Scientist: How does a small helical binder cover exposed nonpolar side chains while also satisfying the polar groups beside them, which give up water when a partner arrives? That is the problem at this site on HPr, the phosphocarrier protein of the phosphotransferase system from Bacillaceae.

The target sequence is: MEKTIKVGLPQGLHASNAAALVERASHFKADVHLKKGNSIINVKSILGLMSIVLKLGDEVQLTAEGPDEKEAIAAIEDFLAHT

The starting minibinder, of 94 residues, is: MLREVGNKTIDLMARFFETLGEIKAQGGASAGHVRKLEAVLREHKETHAEADRVIAAAPPSELPRLFVIRKDLTNLIPLTKIYIKIAKGAPPNS

Predicted structure:
């Protein structure tokens, strides 16, 4: 499953909210990846999330593959796009 | 346990990227920055060993999360070593 979303985090992604995103993503069995430009990272990886720059208004592509992929995409979209 | 090793991993990552940001903002590294990166390298080796021990005793439900943590710790090693060399001002082969 694949979905393009727009980042709604006012200060973008940083250490404390990256840790919260990893925690949320880790509830799902699906493999979830985030693509921005040529970079693809595992959303369950704190190193991956902290190495990528996500700013308010950025568009990113979420991909999820697994038994709960729809729920995983929805939860991660809610986190990233949330206003 | 999983939560403890996860929190240590987050701390190591935060300290690593904070130190890199300080070096960039300062336009170069101090001896203090080199010491911070060397501490990250030592502690991360210890945390990697802890992750291995936790994995050996973990219930199957925790293994996928623990494997991601261990992979992150493994990948941080060469990154930290490279930035220690850069911070000391030496190219890799000189």
């Amino acid at each position: 499953m694949e979905k393009t979303i727009k980042v709604g985090l006012p200060q973008g992604l940083h250490a404390s909210n990256a840790a919260a995103l990893v925690e949320r993503a880790s509830h799902f069995k699906a493999d979830v990846h985030l693509k921005k430009g040529n970079s693809i990272i595992n959303v369950k990886s704190i190193l991956g999330l902290m190495s990528i720059v996500l700013k308010l208004g950025d568009e990113v592509q979420l991909t999820a593959e697994g038994p709960d992929e729809k729920e995983a995409i929805a939860a991660i979209e809610d986190f990233l796009a949330h206003t | 346990m999983l939560r403890e090793v996860g929190n240590k991993t987050i701390d190591l990552m935060a300290r690593f990227f904070e130190t890199l940001g300080e070096i960039k903002a300062q336009g170069g590294a101090s001896a203090g920055h080199v010491r911070k990166l060397e501490a990250v390298l030592r502690e991360h080796k210890e945390t990697h060993a802890e992750a291995d021990r936790v994995i050996a005793a973990a219930p199957p439900s925790e293994l996928p999360r623990l494997f991601v943590i261990r992979k992150d710790l493994t990948n941080l090693i060469p990154l930290t070593k490279i930035y220690i060399k850069i911070a000391k001002g030496a190219p890799p082969n000189s």

Colleague: The structures are computed rather than measured, and so is every verdict on whether a mutation helps binding, harms it or leaves it alone. At the start, I10, M13 and F17 on the binder's first helix cover target A19, I46, L47, M50 and S51. From the third helix, R65, V68 and D72 meet target S26 and the stretch from K44 to L47, where a loop runs into a helix. Each step mutates the binder and is compared with the parent sequence, the best design up to that point.

Scientist: What happens with A14D+F17I+R65I?

Colleague: The variant is far inferior by the score. In the parent sequence, A14 grazes target M50, F17 rests on target L47, M50 and S51, and R65 hydrogen bonds to target S26 and the K44 backbone. The variant cannot be placed reliably, and no single mutation can be blamed.

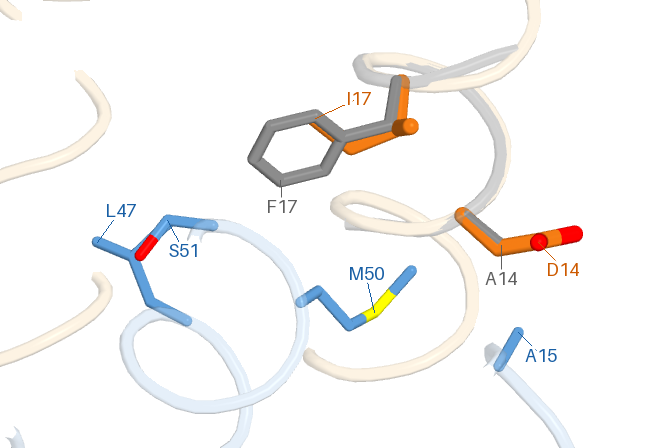
F17I and A14D are overlaid on the parent's pose, with old side chains gray, new ones orange, and target A15, L47, M50 and S51 blue. Throughout, dashed lines are the polar contacts of just the one model drawn; the text goes by what most predictions agree on, which may be fewer bonds.

Scientist: And N75F, on the third helix?

Colleague: It is predicted to weaken binding. N75 only brushes target L47. A phenyl ring might seem a good partner for leucine, but no dependable arrangement emerges, so contacts cannot explain the loss.

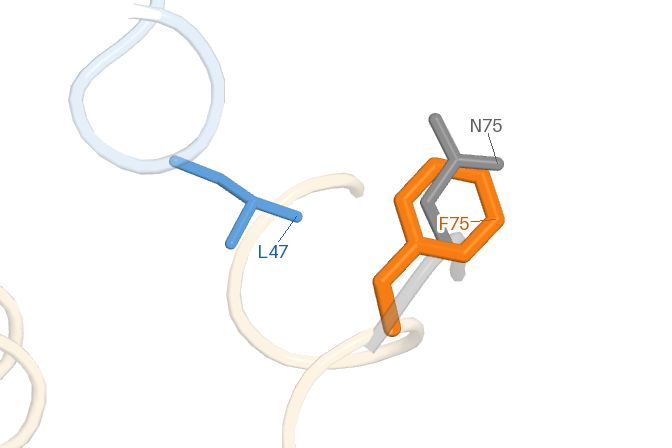
N75F is shown beside target L47.

Scientist: What about its neighbour, with L76P?

Colleague: The modelled interface deteriorates. L76 makes only glancing contact with target L47, and the variant's placement is uncertain. Proline lacks a backbone amide hydrogen and may disturb the third helix.

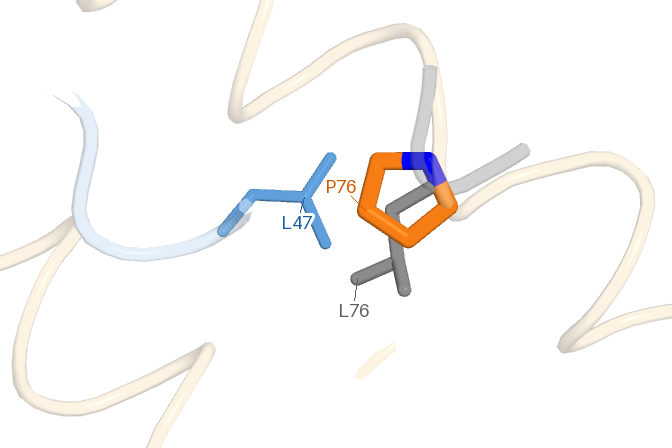
L76P is shown with target L47.

Scientist: How does D72G fare?

Colleague: It is predicted to weaken binding greatly. D72 lies against target S45 and L47, hydrogen bonding to S45 and to the backbone of I46 and L47. A carboxylate suits the exposed amides at the start of a helix. Glycine has no side chain to offer them, which probably explains why no convincing complex appears.

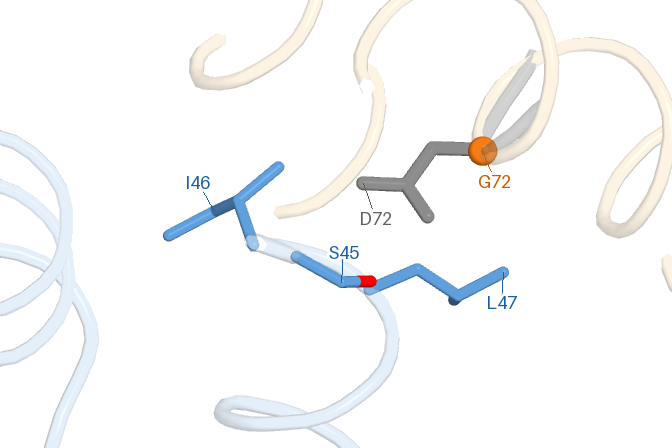
D72G is overlaid on the parent's pose near target S45, I46 and L47.

Scientist: Back on the first helix, what does F17S do?

Colleague: That design is inferior by the score. The ring spans target L47, M50 and S51, and a small polar serine presumably cannot cover that surface, though the variant's position is too uncertain to confirm it.

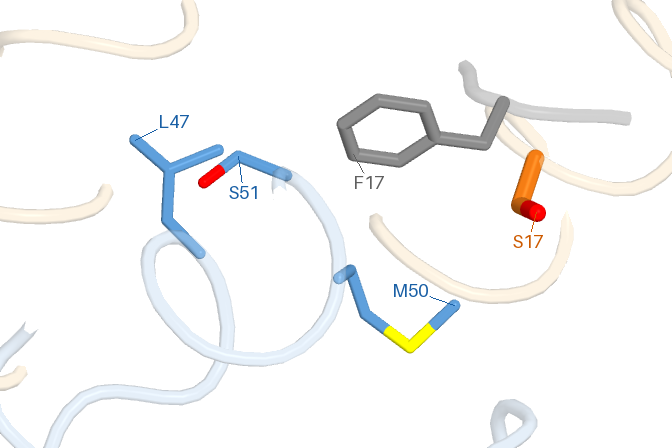
F17S faces target L47, M50 and S51.

Scientist: And M13Y, one turn away?

Colleague: Predicted binding weakens. Flexible M13 fits against target I46 and L47, whereas the tyrosine variant has no trustworthy placement. A rigid ring with a hydroxyl may be too bulky or too polar here.

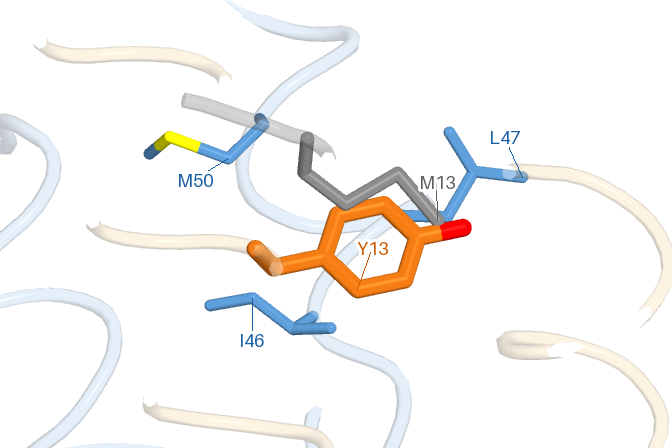
M13Y appears with target I46, L47 and M50.

Scientist: What comes of F17L?

Colleague: The modelled interface deteriorates, and the binder's position is left unresolved. Leucine remains nonpolar, so together with the serine result this suggests that covering target L47, M50 and S51 takes the ring's size or flat shape.

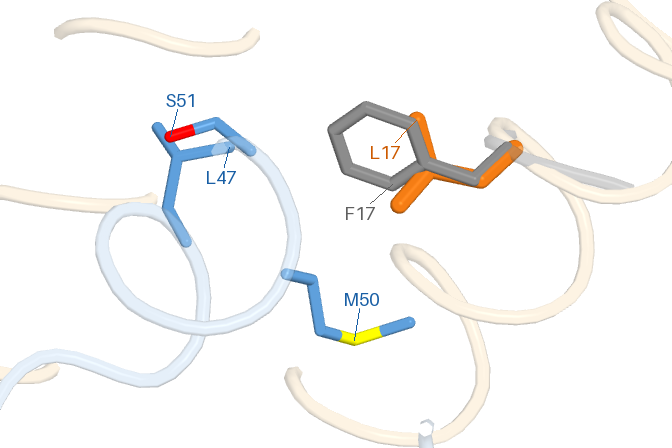
F17L is superimposed on the parent's pose by target L47, M50 and S51.

Scientist: What about G6W?

Colleague: It is predicted to strengthen binding greatly. G6 has no persistent contact with the target, while W6 lies across target A19, V22, E23 and I46 and hydrogen bonds to E23. Binder I10 loses its contact with target I46, but the indole apparently more than compensates, offering both a broad nonpolar face and an NH donor. This variant becomes the parent sequence.

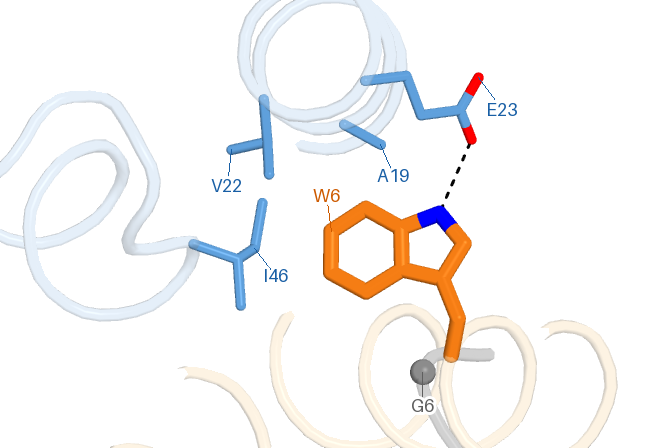
G6W is shown among target A19, V22, E23 and I46.

Scientist: How does V68Q compare with that?

Colleague: It is about level by the score, so the parent sequence stays. V68 touches target S45, while Q68 lies along target K44 and S45 and hydrogen bonds to N42. Binder M13 gains contact with target M50, and binder D72 with target I46, but D72 loses its hydrogen bond to the target's L47 backbone. The gains and the loss may cancel.

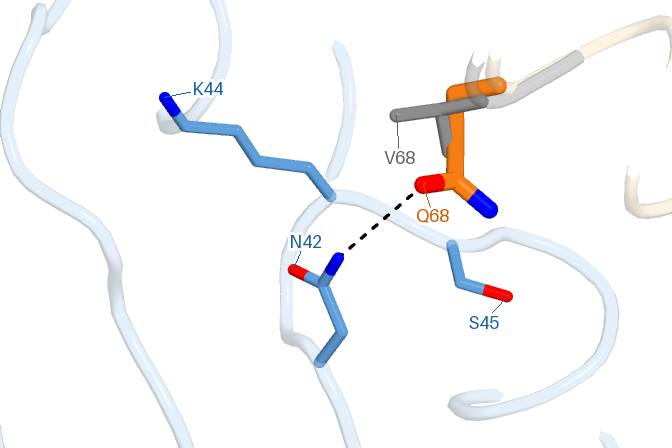
V68Q appears beside target N42, K44 and S45.

Scientist: And I10V+M13V+V68Q?

Colleague: The modelled interface improves. V10 keeps the contact with target A19, and V13 meets target M50 as well as I46 and L47. Q68 again bonds to target N42, and D72 again loses its bond to the target's L47 backbone. Since V68Q alone is neutral, the smaller side chains may let the first helix sit better, but neither valine is tested separately. All three mutations are carried forward.

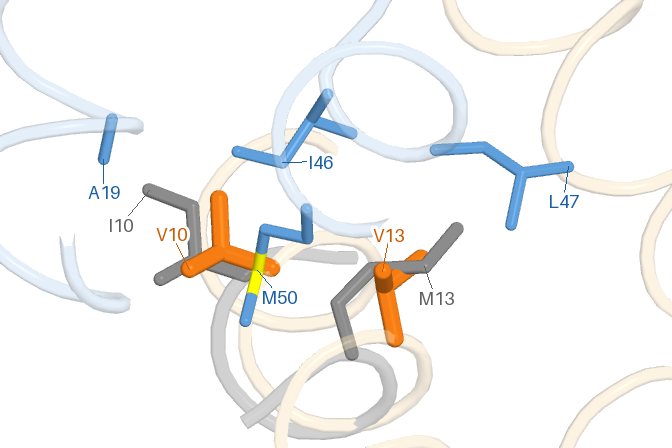
M13V and I10V are shown against target A19, I46, L47 and M50.

Scientist: What does W6L do in that background?

Colleague: It is far inferior by the score. L6 retains target I46 but gives up A19, V22 and E23, hydrogen bond included. Binder V10 picks up target A15 and I46, evidently too little to replace the indole's coverage.

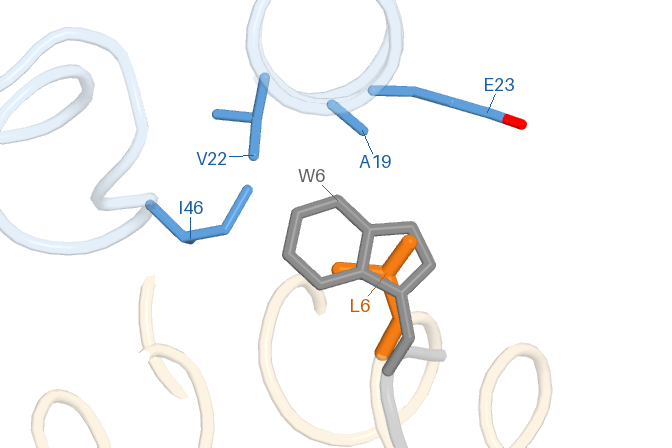
W6L is shown with target A19, V22, E23 and I46.

Scientist: And W6F?

Colleague: Predicted binding is essentially unchanged, and W6 stays. F6 rests on target A19 and V22, while binder V10 takes over the contact with target I46. The hydrogen bond to target E23 disappears at little apparent cost, which suggests that aromatic coverage of A19 and V22 matters more.

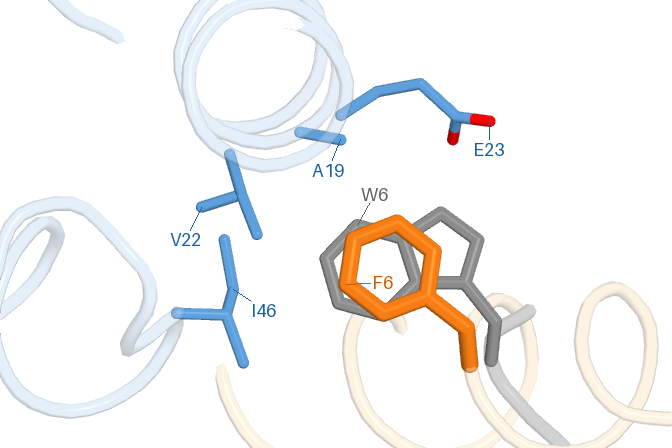
W6F appears near target A19, V22, E23 and I46.

Scientist: What is the effect of D72T?

Colleague: The modelled interface deteriorates sharply. D72 hydrogen bonds to target S45 and the I46 backbone, whereas T72 only skims S45, I46 and L47. Binder Q68 also loses its bond to target N42. A neutral hydroxyl on a short branched side chain seems a poor substitute for the carboxylate.

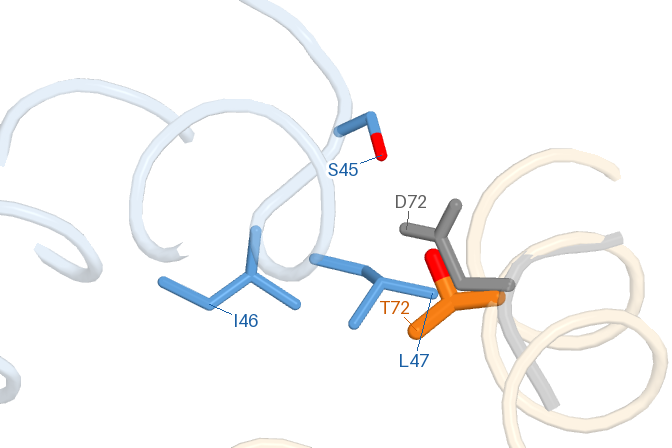
D72T is shown beside target S45, I46 and L47.

Scientist: How about V10G?

Colleague: It is predicted to weaken binding. V10 sits against target A19, but G10 hardly reaches the target, just grazing I46. A new salt bridge between binder R65 and target E23 does not make up the difference. Glycine probably leaves a gap and may also loosen the helix.

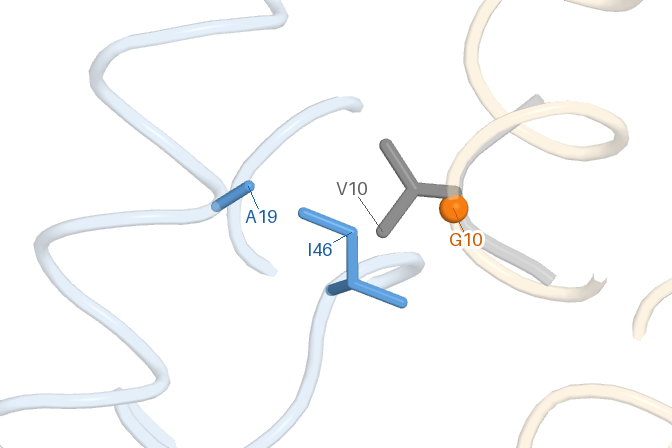
V10G appears with target A19 and I46.

Scientist: What does the step to L76K give?

Colleague: A design that is inferior by the score. K76 makes fuller contact with target L47 than leucine does, but binder L79 loses its own contact there. Placing a charge beside that nonpolar side chain may be costly.

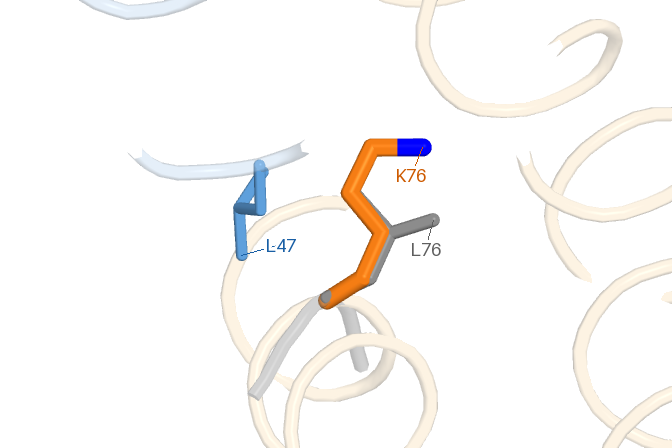
L76K is drawn next to target L47.

Scientist: And V13I+F17V+L79I?

Colleague: The modelled interface deteriorates. I13 keeps target I46, L47 and M50, but V17 trades the ring's broad contact for a faint touch on M50, and I79 no longer holds L47. Binder D72 regains its bond to the target's L47 backbone. Losing the ring is a plausible cause given the other mutations at 17, though this step does not isolate it.

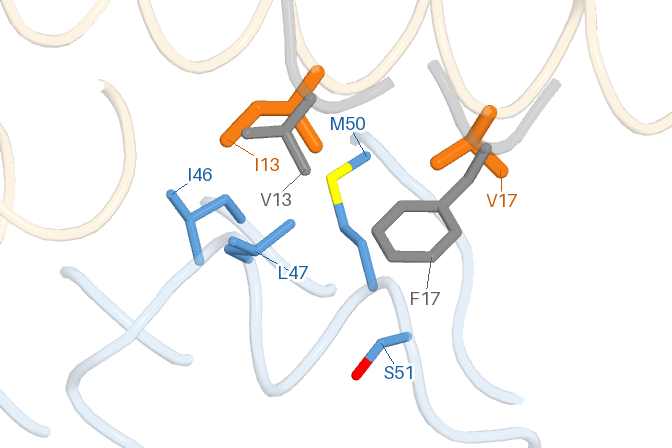
V13I and F17V face target I46, L47, M50 and S51.

Scientist: What happens with D72L?

Colleague: Predicted binding weakens greatly, and no reliable complex is found. Leucine is roughly aspartate's shape, but its side chain cannot hydrogen bond to target S45 or the I46 backbone. Taken with glycine and threonine, it points to a need for the carboxylate itself.

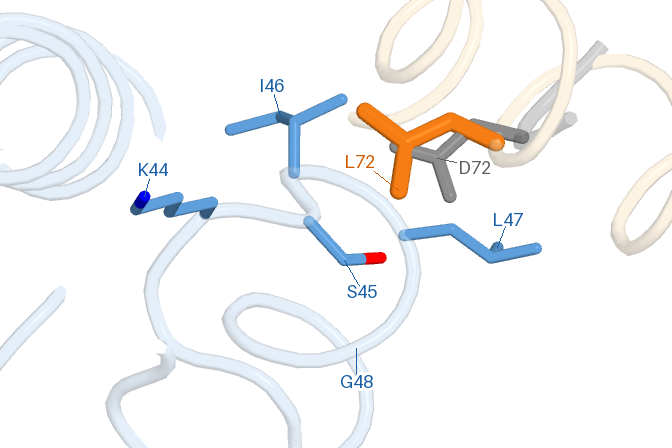
D72L is overlaid on the parent's pose near target K44, S45, I46, L47 and G48.

Scientist: How does L76Y fare?

Colleague: By the score, it is inferior. Y76 presses on target L47, which leucine only brushes, while binder V13 and L79 both lose contact with that residue. Like lysine, the longer side chain may intrude on its neighbours' packing.

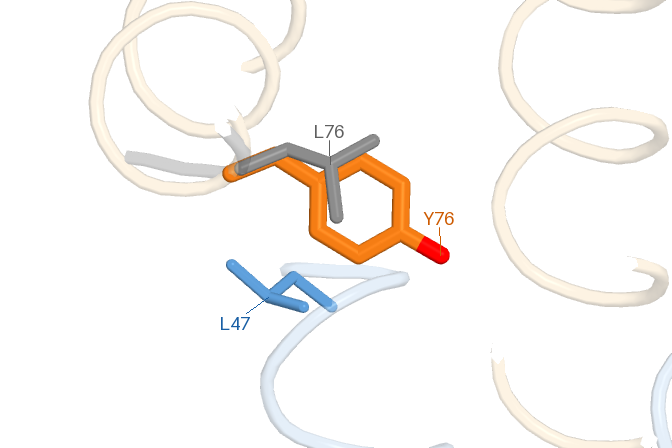
L76Y is shown alongside target L47.

Scientist: What about H44A, on the binder's second helix?

Colleague: It is superior by the score and joins the parent sequence. Neither histidine nor alanine makes lasting contact with the target here, and binder L79 loses its contact with target L47, so the contacts do not explain the gain. Alanine favors helices and might stabilize the binder's fold, but that is conjecture.

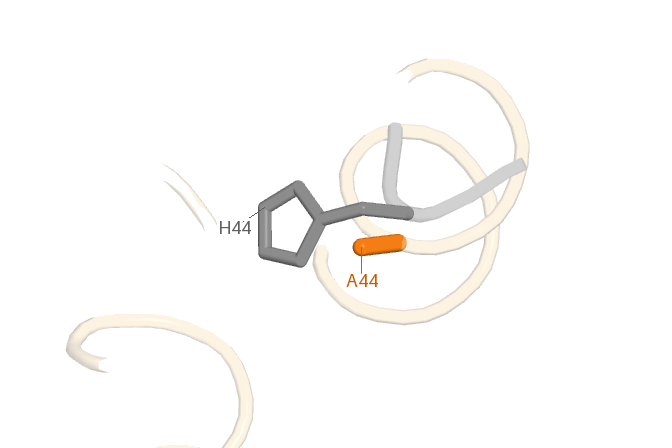
H44A is shown on the binder, with no target residue near enough to draw.

Scientist: Which design comes out best overall?

Colleague: The one carrying G6W+I10V+M13V+H44A+V68Q. It is far superior to the start by the score, and its interface is predicted with confidence.

Its sequence is: MLREVWNKTVDLVARFFETLGEIKAQGGASAGHVRKLEAVLREAKETHAEADRVIAAAPPSELPRLFQIRKDLTNLIPLTKIYIKIAKGAPPNS

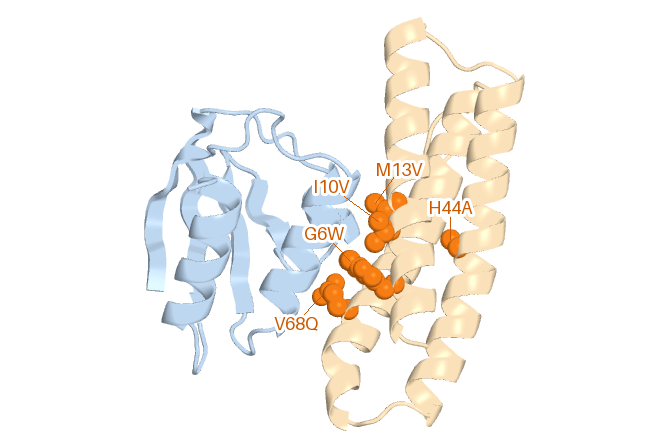
The whole final complex shows the target in pale blue and the binder in pale orange, with side chains that differ from the start as orange spheres.

Scientist: So what does this target want from a binder?

Colleague: The predictions favor a nonpolar stripe on the binder's first helix, with aromatic ends and a compact middle. At position 6, tryptophan or phenylalanine covers target A19 and V22, while leucine and glycine do far worse. At 17, phenylalanine over target L47, M50 and S51 is preferred to leucine or serine. Between them, valines at 10 and 13 suit target A19, I46, L47 and M50, although their support comes from a combined step. Glycine at 10 and tyrosine at 13 are disfavored.

On the third helix, the strongest predicted preference is for aspartate at 72, bonding to target S45 and the backbone at the start of the adjoining helix. Glycine, threonine and leucine there all carry a large penalty. Binder Q68 reaches target N42, though alone it does about as well as valine. Near target L47, the predictions favor keeping binder L76 over proline, lysine or tyrosine, and binder N75 over phenylalanine. Away from the interface, they favor alanine over histidine at binder position 44, for reasons the contacts leave open.